The binder covers a patch of the 23S rRNA methyltransferase RlmB, from Gammaproteobacteria, where helices, loops and strands meet. This target surface offers a tryptophan, a proline, a run of glutamines, several charged side chains and backbone groups open to hydrogen bonding.

Target sequence: MTDQVYGLHALEPLLAKHPEQIFQVVFCEGRLNARQQALLDLAMQLGVRVQRAPKKVFDQLAGVHQGVYADVAAQAAYTEADLLDWVAKTTDPLLVFLDEVQDPHNLGAILRTADATGVTAVVVPKNNAVGLNATVRKVASGGAESVPLVVVTNLVRTMEQLQQQGVWFTGLAGETEQTLYQADLTGPVAIVLGAEGKGLRPLTRKACDYLVAIPMQGQVSSLNVSVAAGVTLYEAVRQRQLK

Starting binder sequence: DEEDEKFERHERAMLQLLRRLEAQLRDAERSGASGARIEALRIMVANMRRNLRIFRRRVRRRRQ

Predicted complex (target, then binder):
């Protein structure tokens, strides 16, 4: 089974870091610009198959393709077993759990921020979550290739498994009196973010070890989930840098 | 209460995992397993010991 990755913005880091995952890179017929030509040259240097296709093929692609796409191995999403192994081997892992994030723009932004803040992995449930697609890769700006996205069958079960390894689960819930700034975000920690409007599902909320709110000063009662992730992850960075 | 029982259950599970990892490390060292496997087990044991210490501190602070 194969997936397609579109555009220079996703293909440049993918080709540089994981050429072995690429079956072929396909360029639109016609003159290539300098950036496209550089990508073609790199693909040939690395032994990746290069093809050309007519414009009508590209007109049918979703999103911004920039005249190039690649057929890649359908990357099996990283599994719960992979996650448990990485956590066991990582000192003070920082994880992000997303409970029903539906918008690929939010997932992409979260992956970008996760890369910037040193997150070990981002975990999503198999059902009711957007996967890694062209839009997510575009918005993540290379972060999707550096931060593992783990798809799990049962989010709460995975939380329980990691709790057995000592990971402390801190959930964001706007109705709690505890603030983000009271949370201990050092050591092995996962932050848990819910769907916009709905928040955390009841069982996910119950599985958290600690619940916090980002303080709100105005009329708005909640933040966009990617903004909440950013605020929370950078508070974790701040705490971890203070040692 | 129910929260205390949850934390006690997690601590027991962490201790059991630590003991299994320690046993795996001893067996790997005794049997002459690969250096990479032994190193991985040493990292996992060290992390688990640290994680348990941090967990106990977190639970104590919550109980006050």

The minibinder has 64 residues and meets the target with two helices; every residue numbered above 64 here belongs to the target. All structures and outcomes are computer predictions, not measurements.

## Trial 1

Is serine in place of Asp1 enhancing, neutral or detrimental for affinity?

Prediction: Neutral. Neither residue makes lasting contact with the target from this tip of the binder. The starting design remains the running best.

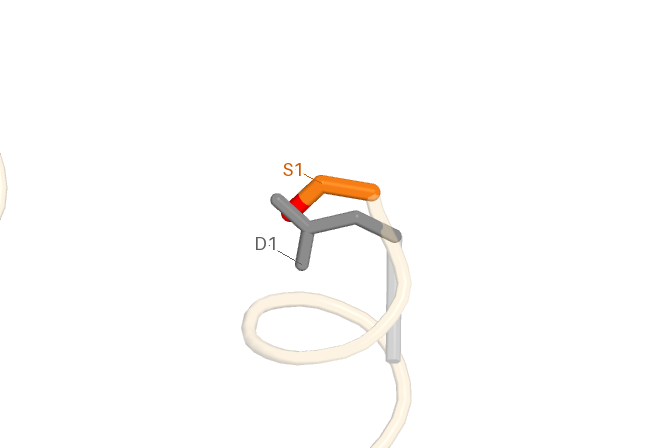
Serine in place of Asp1, with the old side chain gray and the new one orange; target residues, blue in close-ups, are too distant to appear. Only one of the repeated predictions is pictured each time, with dashes for its possible hydrogen bonds; the text counts only contacts that most of the models share.

## Trial 2

Do phenylalanines in place of Met48 and Arg62 strengthen the binder's hold?

Prediction: No, binding gets much weaker. In helix 2, Met48 rests against the target's Gln165 and Arg62 against Trp168. The variant has no reliable placement, leaving it unclear which swap does the harm. Both are dropped.

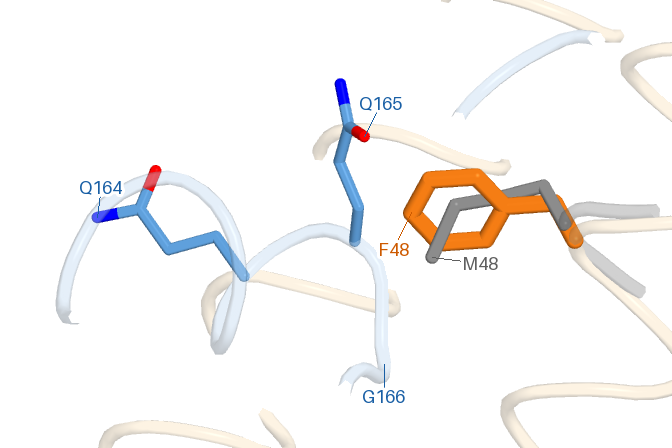
Phenylalanine in place of Met48, beside target Gln164, Gln165 and Gly166.

## Trial 3

With leucine in place of His10 and histidine in place of Phe55, is the variant an improvement or a regression over the running best?

Prediction: A large regression. His10 in helix 1 lies against the target's Gln163, and Phe55 in helix 2 against Trp168. With both helices altered, no dependable complex emerges, and neither swap is kept.

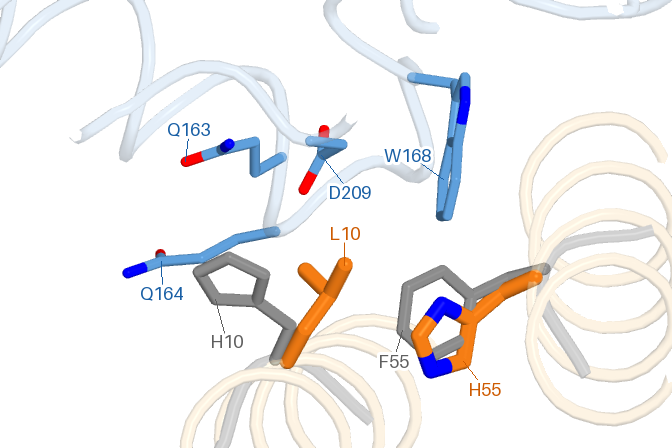
Leucine in place of His10 and histidine in place of Phe55, overlaid on the earlier pose near target Gln163 and Trp168.

## Trial 4

How would you classify the effect on affinity of arginine in place of Phe7 and aspartate in place of Arg58?

Prediction: Strongly detrimental. Both original residues touch the target's Trp168. Arg58 also forms a salt bridge with Asp184 and hydrogen bonds to the backbone of Thr186 and Pro188. The binder now sits differently, and neither replacement keeps a stable contact. Repulsion from Asp184 and loss of aromatic packing are plausible causes. The pair is discarded.

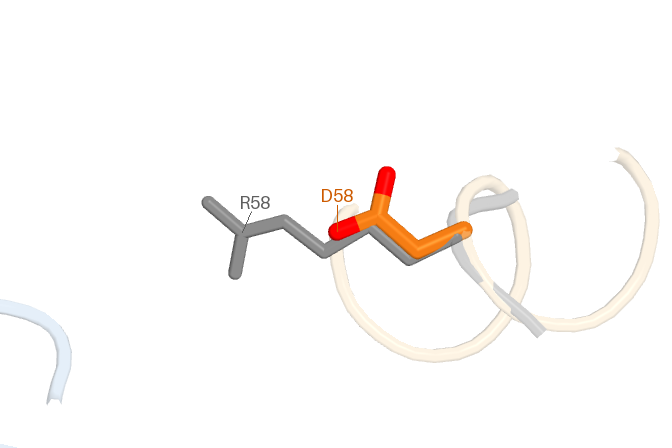
Aspartate in place of Arg58, with the old binder overlaid on the new pose and no target residue near enough to draw.

## Trial 5

Do tyrosine in place of Arg50 and phenylalanine in place of Arg58 tighten the binder's grip?

Prediction: No, it loosens greatly. These helix 2 arginines pair with the target's Asp92 and Asp184, respectively. Uncharged rings cannot form salt bridges, which may be why the variant finds no convincing position. The running best stands.

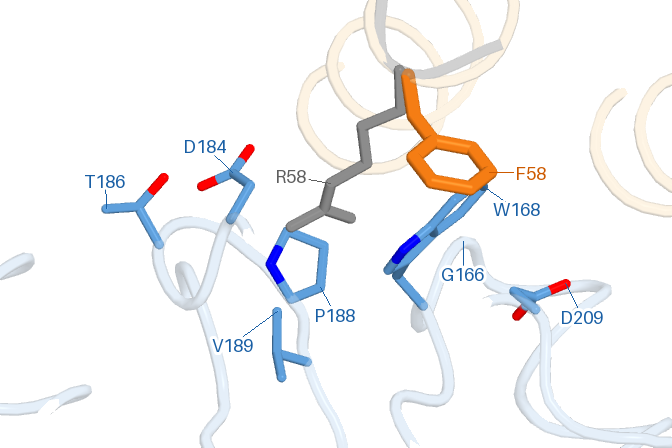
Phenylalanine in place of Arg58, overlaid on the earlier pose near target Trp168, Asp184 and Thr186.

## Trial 6

Is phenylalanine in place of Arg62, alone, an improvement or a regression?

Prediction: Neither; it performs on par. Position 62 trades contact with the target's Trp168 for contact with Tyr210. The swap is not kept, but it suggests that the loss in trial 2 stems from the rigid ring at position 48, alone or in combination.

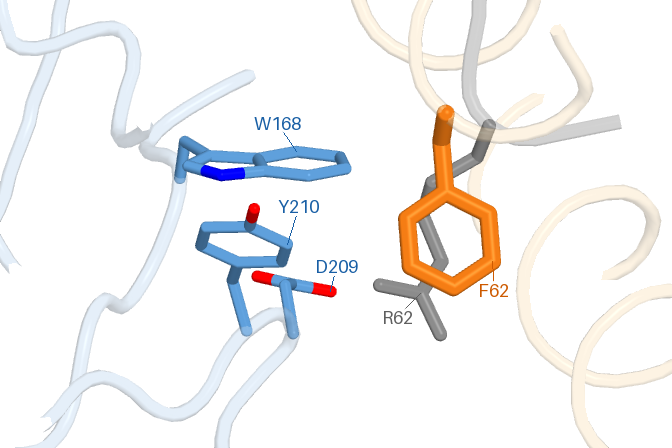
Phenylalanine in place of Arg62, with target Trp168, Asp209 and Tyr210.

## Trial 7

Are asparagine in place of Phe7 and aspartate in place of Asn47, together, enhancing, neutral or detrimental?

Prediction: Highly detrimental. Phe7 leans on the target's Trp168, while Asn47 hydrogen bonds to Thr91 and the Ala88 backbone. The variant cannot be placed with confidence and is set aside. It gives up both a ring and, at position 47, a hydrogen bond donor; either could matter.

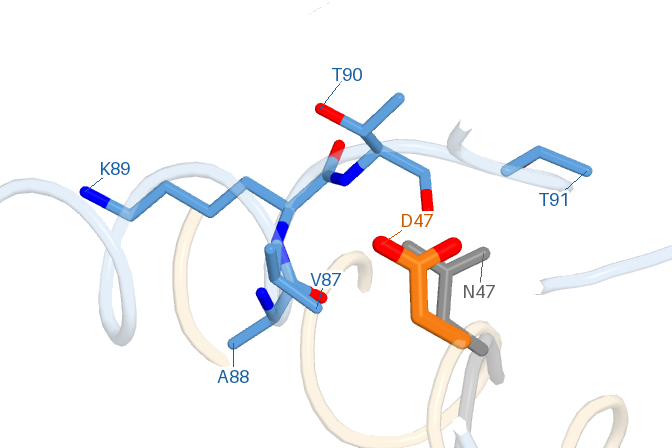
Aspartate in place of Asn47, overlaid on the earlier pose near target Ala88, Lys89 and Thr91.

## Trial 8

Does serine in place of His10 strengthen binding?

Prediction: No, binding weakens sharply. This swap alone leaves the binder without a well-defined pose, so His10 stays. Serine is probably too short to lie against the target's Gln163. Leucine, in trial 3, also lacks histidine's flat, polar ring.

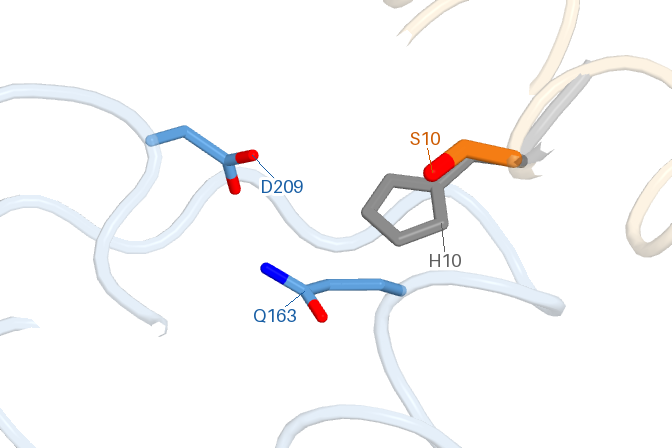
Serine in place of His10, overlaid on the earlier pose near target Gln163 and Asp209.

## Trial 9

Do arginine in place of Ala46 and lysine in place of Arg58 make an improvement or a regression?

Prediction: An improvement. Arg46 just grazes the target's Thr91, where alanine has no lasting contact. Lys58 stays against Trp168 and bonded to the Thr186 backbone. It exchanges the Asp184 salt bridge and Pro188 hydrogen bond for packing and a backbone hydrogen bond at Asp184. Binder Ile54 also gains contact with Gly187. The slimmer lysine may fit this loop better, but neither swap is tested alone. Both enter the running best.

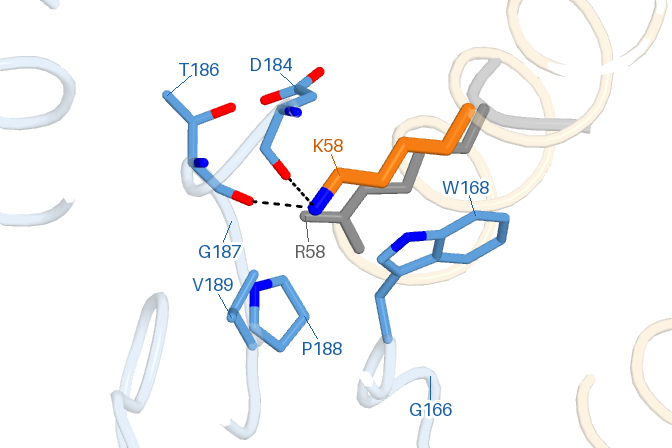
Lysine in place of Arg58, with target Trp168, Asp184, Thr186 and Pro188.

## Trial 10

How would you classify the effect of threonine in place of Ala40?

Prediction: Enhancing. Alanine only brushes the target's Lys89, whereas threonine settles against it, although binder Met44 loses its own contact with that lysine. The larger side chain probably extends helix 2's reach. Thr40 is carried forward.

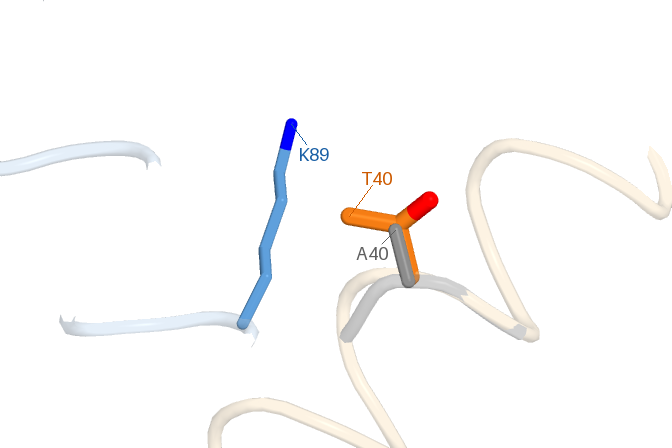
Threonine in place of Ala40, beside target Lys89.

## Trial 11

Do tyrosines in place of Arg46 and Arg50 strengthen the hold?

Prediction: No, binding stays roughly where it was. Position 46 has no steady partner before or after. Tyr50 replaces the salt bridge to the target's Asp92 with a hydrogen bond and packing. Binder His10 gains a hydrogen bond to Asp209, while Thr40 and Ile54 lose their packing. These changes may cancel out, and the tyrosines are not kept.

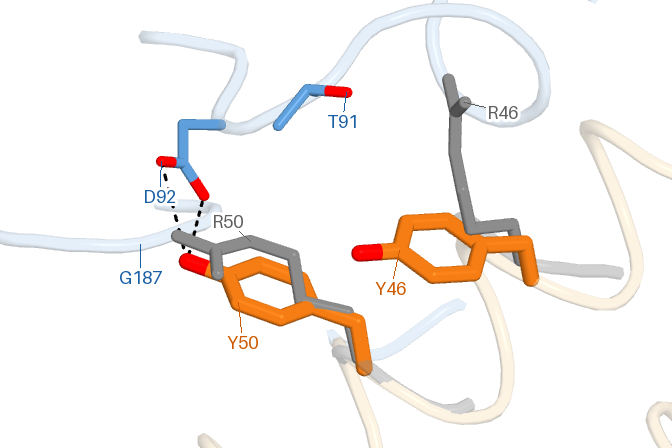
Tyrosines in place of Arg46 and Arg50, with target Thr91, Asp92 and Gly187.

## Trial 12

Is asparagine in place of Arg61 a step forward or back for binding?

Prediction: Neither. A salt bridge from late in helix 2 to the target's Asp184 disappears at little apparent cost, perhaps because Lys58 also engages that residue. The running best is unchanged.

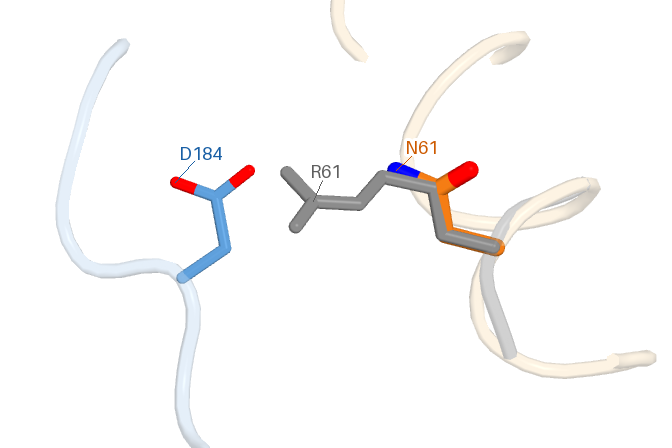
Asparagine in place of Arg61, near target Asp184.

## Trial 13

Are glutamine in place of Met48 and arginine in place of Lys58 enhancing, neutral or detrimental?

Prediction: Neutral. Glutamine, flexible like methionine, stays against the target's Gln165 and adds a hydrogen bond to the Gln164 backbone. Arg58 recovers its original contacts, while binder Ile54 loses Gly187 and Arg62 loses Tyr210. Either positive residue seems workable at 58. Neither swap is adopted.

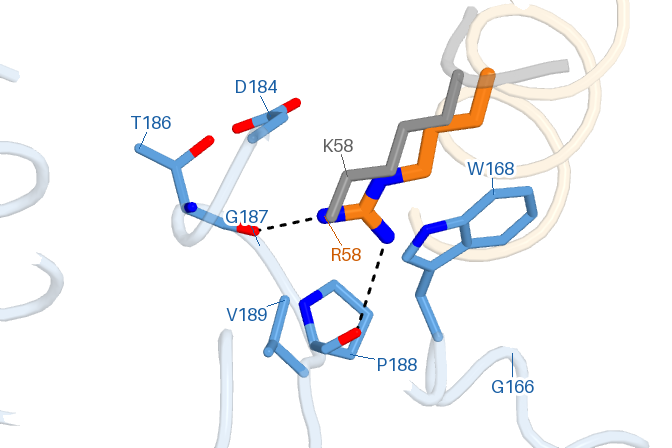
Arginine in place of Lys58, with target Trp168, Asp184, Thr186 and Pro188.

## Trial 14

Do arginines in place of Phe7 and Asn51 help the binder hold on?

Prediction: No, binding gets far weaker. Position 7 loses the target's Trp168 and Asp209. Arg51 still touches Pro188 but lacks asparagine's hydrogen bond to the Gln165 backbone. The binder shifts, and Lys6, Asn47 and Ile54 lose contacts too. Long, charged chains may fit poorly at one or both sites, and the pair is dropped.

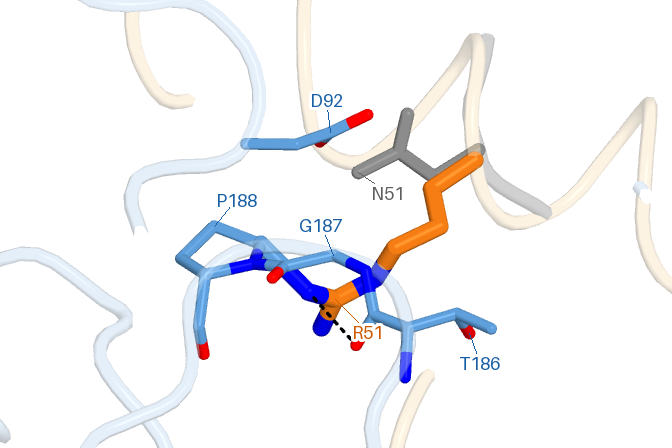
Arginine in place of Asn51, with the old binder overlaid on the new pose near target Asp92, Gly187 and Pro188.

## Trial 15

Is the variant with alanine in place of Lys6 and aspartate in place of Leu17 an improvement or a regression?

Prediction: A severe regression. In helix 1, Lys6 hydrogen bonds to the target's Cys208 backbone and Leu17 touches Gln165. Alanine cannot make that bond, and aspartate puts charge at a packing site. Either might explain why no trustworthy pose appears. Neither is retained.

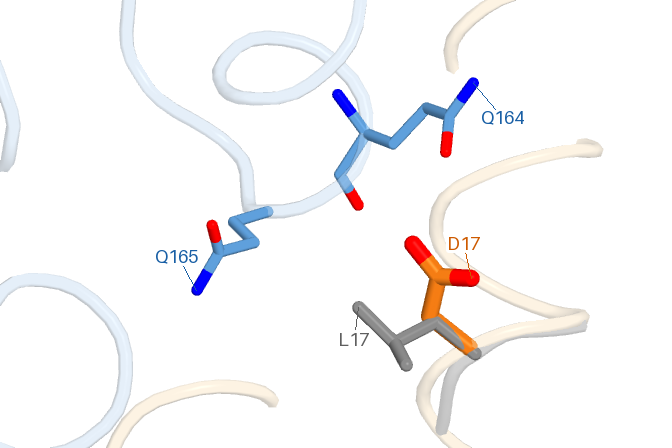
Aspartate in place of Leu17, overlaid on the earlier pose near target Gln164 and Gln165.

## Trial 16

How would you classify arginine in place of Glu29 together with histidine in place of Phe55?

Prediction: Enhancing. His55 keeps a ring against the target's Trp168 and adds a hydrogen bond to it; position 29 has no stable contact either way. Binder Lys6 and Arg9 gain salt bridges to Asp209 and Glu160, respectively, and His10 hydrogen bonds to Glu160. Leu17 loses Gln165, and Arg62 loses Tyr210. His55 is the likelier contributor, though it is not isolated, and its acceptance here casts suspicion on Leu10 in trial 3. Both swaps join the running best.

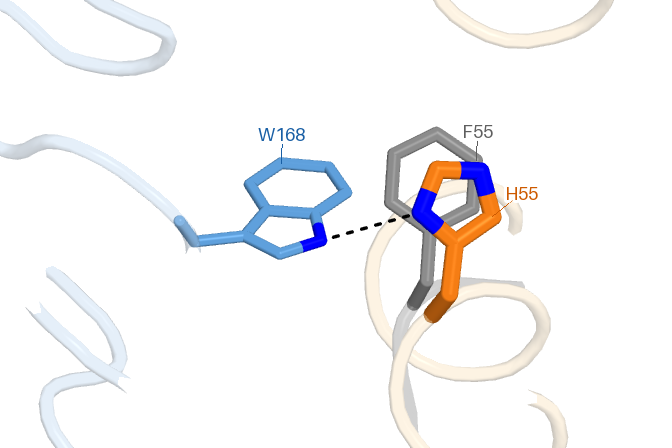
Histidine in place of Phe55, beside target Trp168.

## Trial 17

Do glycine in place of Phe7 and valine in place of Met14 strengthen binding?

Prediction: No, it falls steeply. Phe7 covers the target's Trp168 and Asp209, and Met14 reaches Gln165 and Gly166. Both replacements are smaller and less suited to a helix, which may explain the variant's uncertain placement. It is discarded.

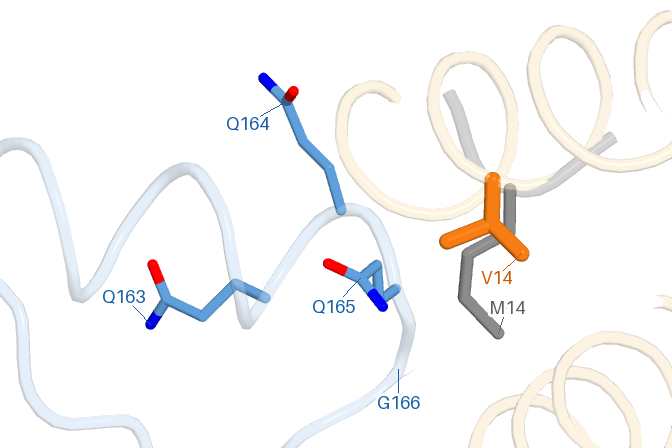
Valine in place of Met14, overlaid on the earlier pose near target Gln164, Gln165 and Gly166.

## Trial 18

Is arginine in place of Lys6 an improvement or a regression?

Prediction: Neither; the two are about level. Arginine keeps the salt bridge to the target's Asp209 but loses the Cys208 backbone bond, suggesting that the charge pairing is enough here. Lys6 stays.

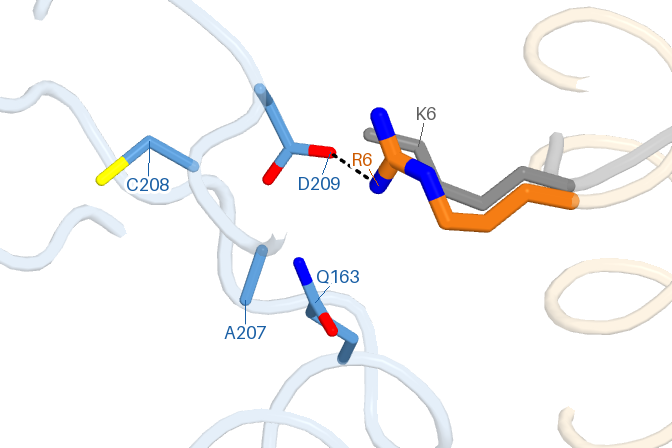
Arginine in place of Lys6, with target Cys208 and Asp209.

## What this target wants

The overall best design comes from trial 16 and is predicted to bind far better than the start, with a confidently modelled interface. It carries Arg29, Thr40, Arg46, His55 and Lys58.

Final binder sequence: DEEDEKFERHERAMLQLLRRLEAQLRDARRSGASGARIETLRIMVRNMRRNLRIHRRKVRRRRQ

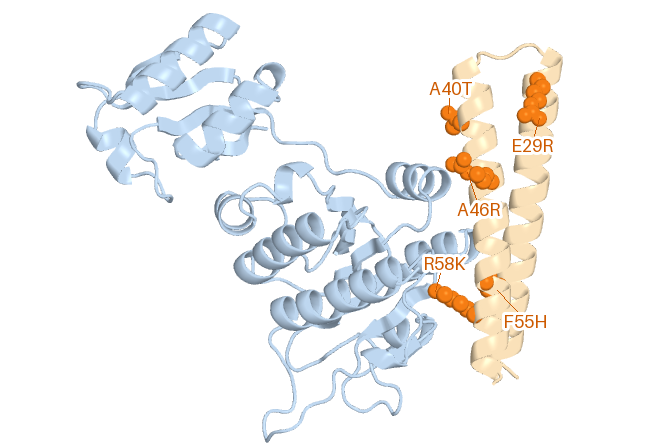
The final complex, with the target pale blue, the binder pale orange and side chains that differ from the start as orange spheres.

The predictions favor rings around the target's Trp168: phenylalanine at binder position 7 and, at 55, a ring such as histidine that can also hydrogen bond. They favor lysine or arginine at 58 and 6, facing Asp184 and Asp209, along with histidine at 10 against Gln163 and threonine at 40 against Lys89. The best design also keeps asparagines at 47 and 51 to bond with the target's backbone, and flexible, uncharged chains at 14 and 48 beside Gln165. Positions 1, 46, 50, 61 and 62 tolerate at least some change.

The clearest predicted warning is against serine at 10. With less certainty, because the swaps come in pairs, the predictions also argue against removing the ring at 7 or the positive charge at 58, shortening 6 or 14, adding bulk at 48 or 51, and placing aspartate at 17 or 47.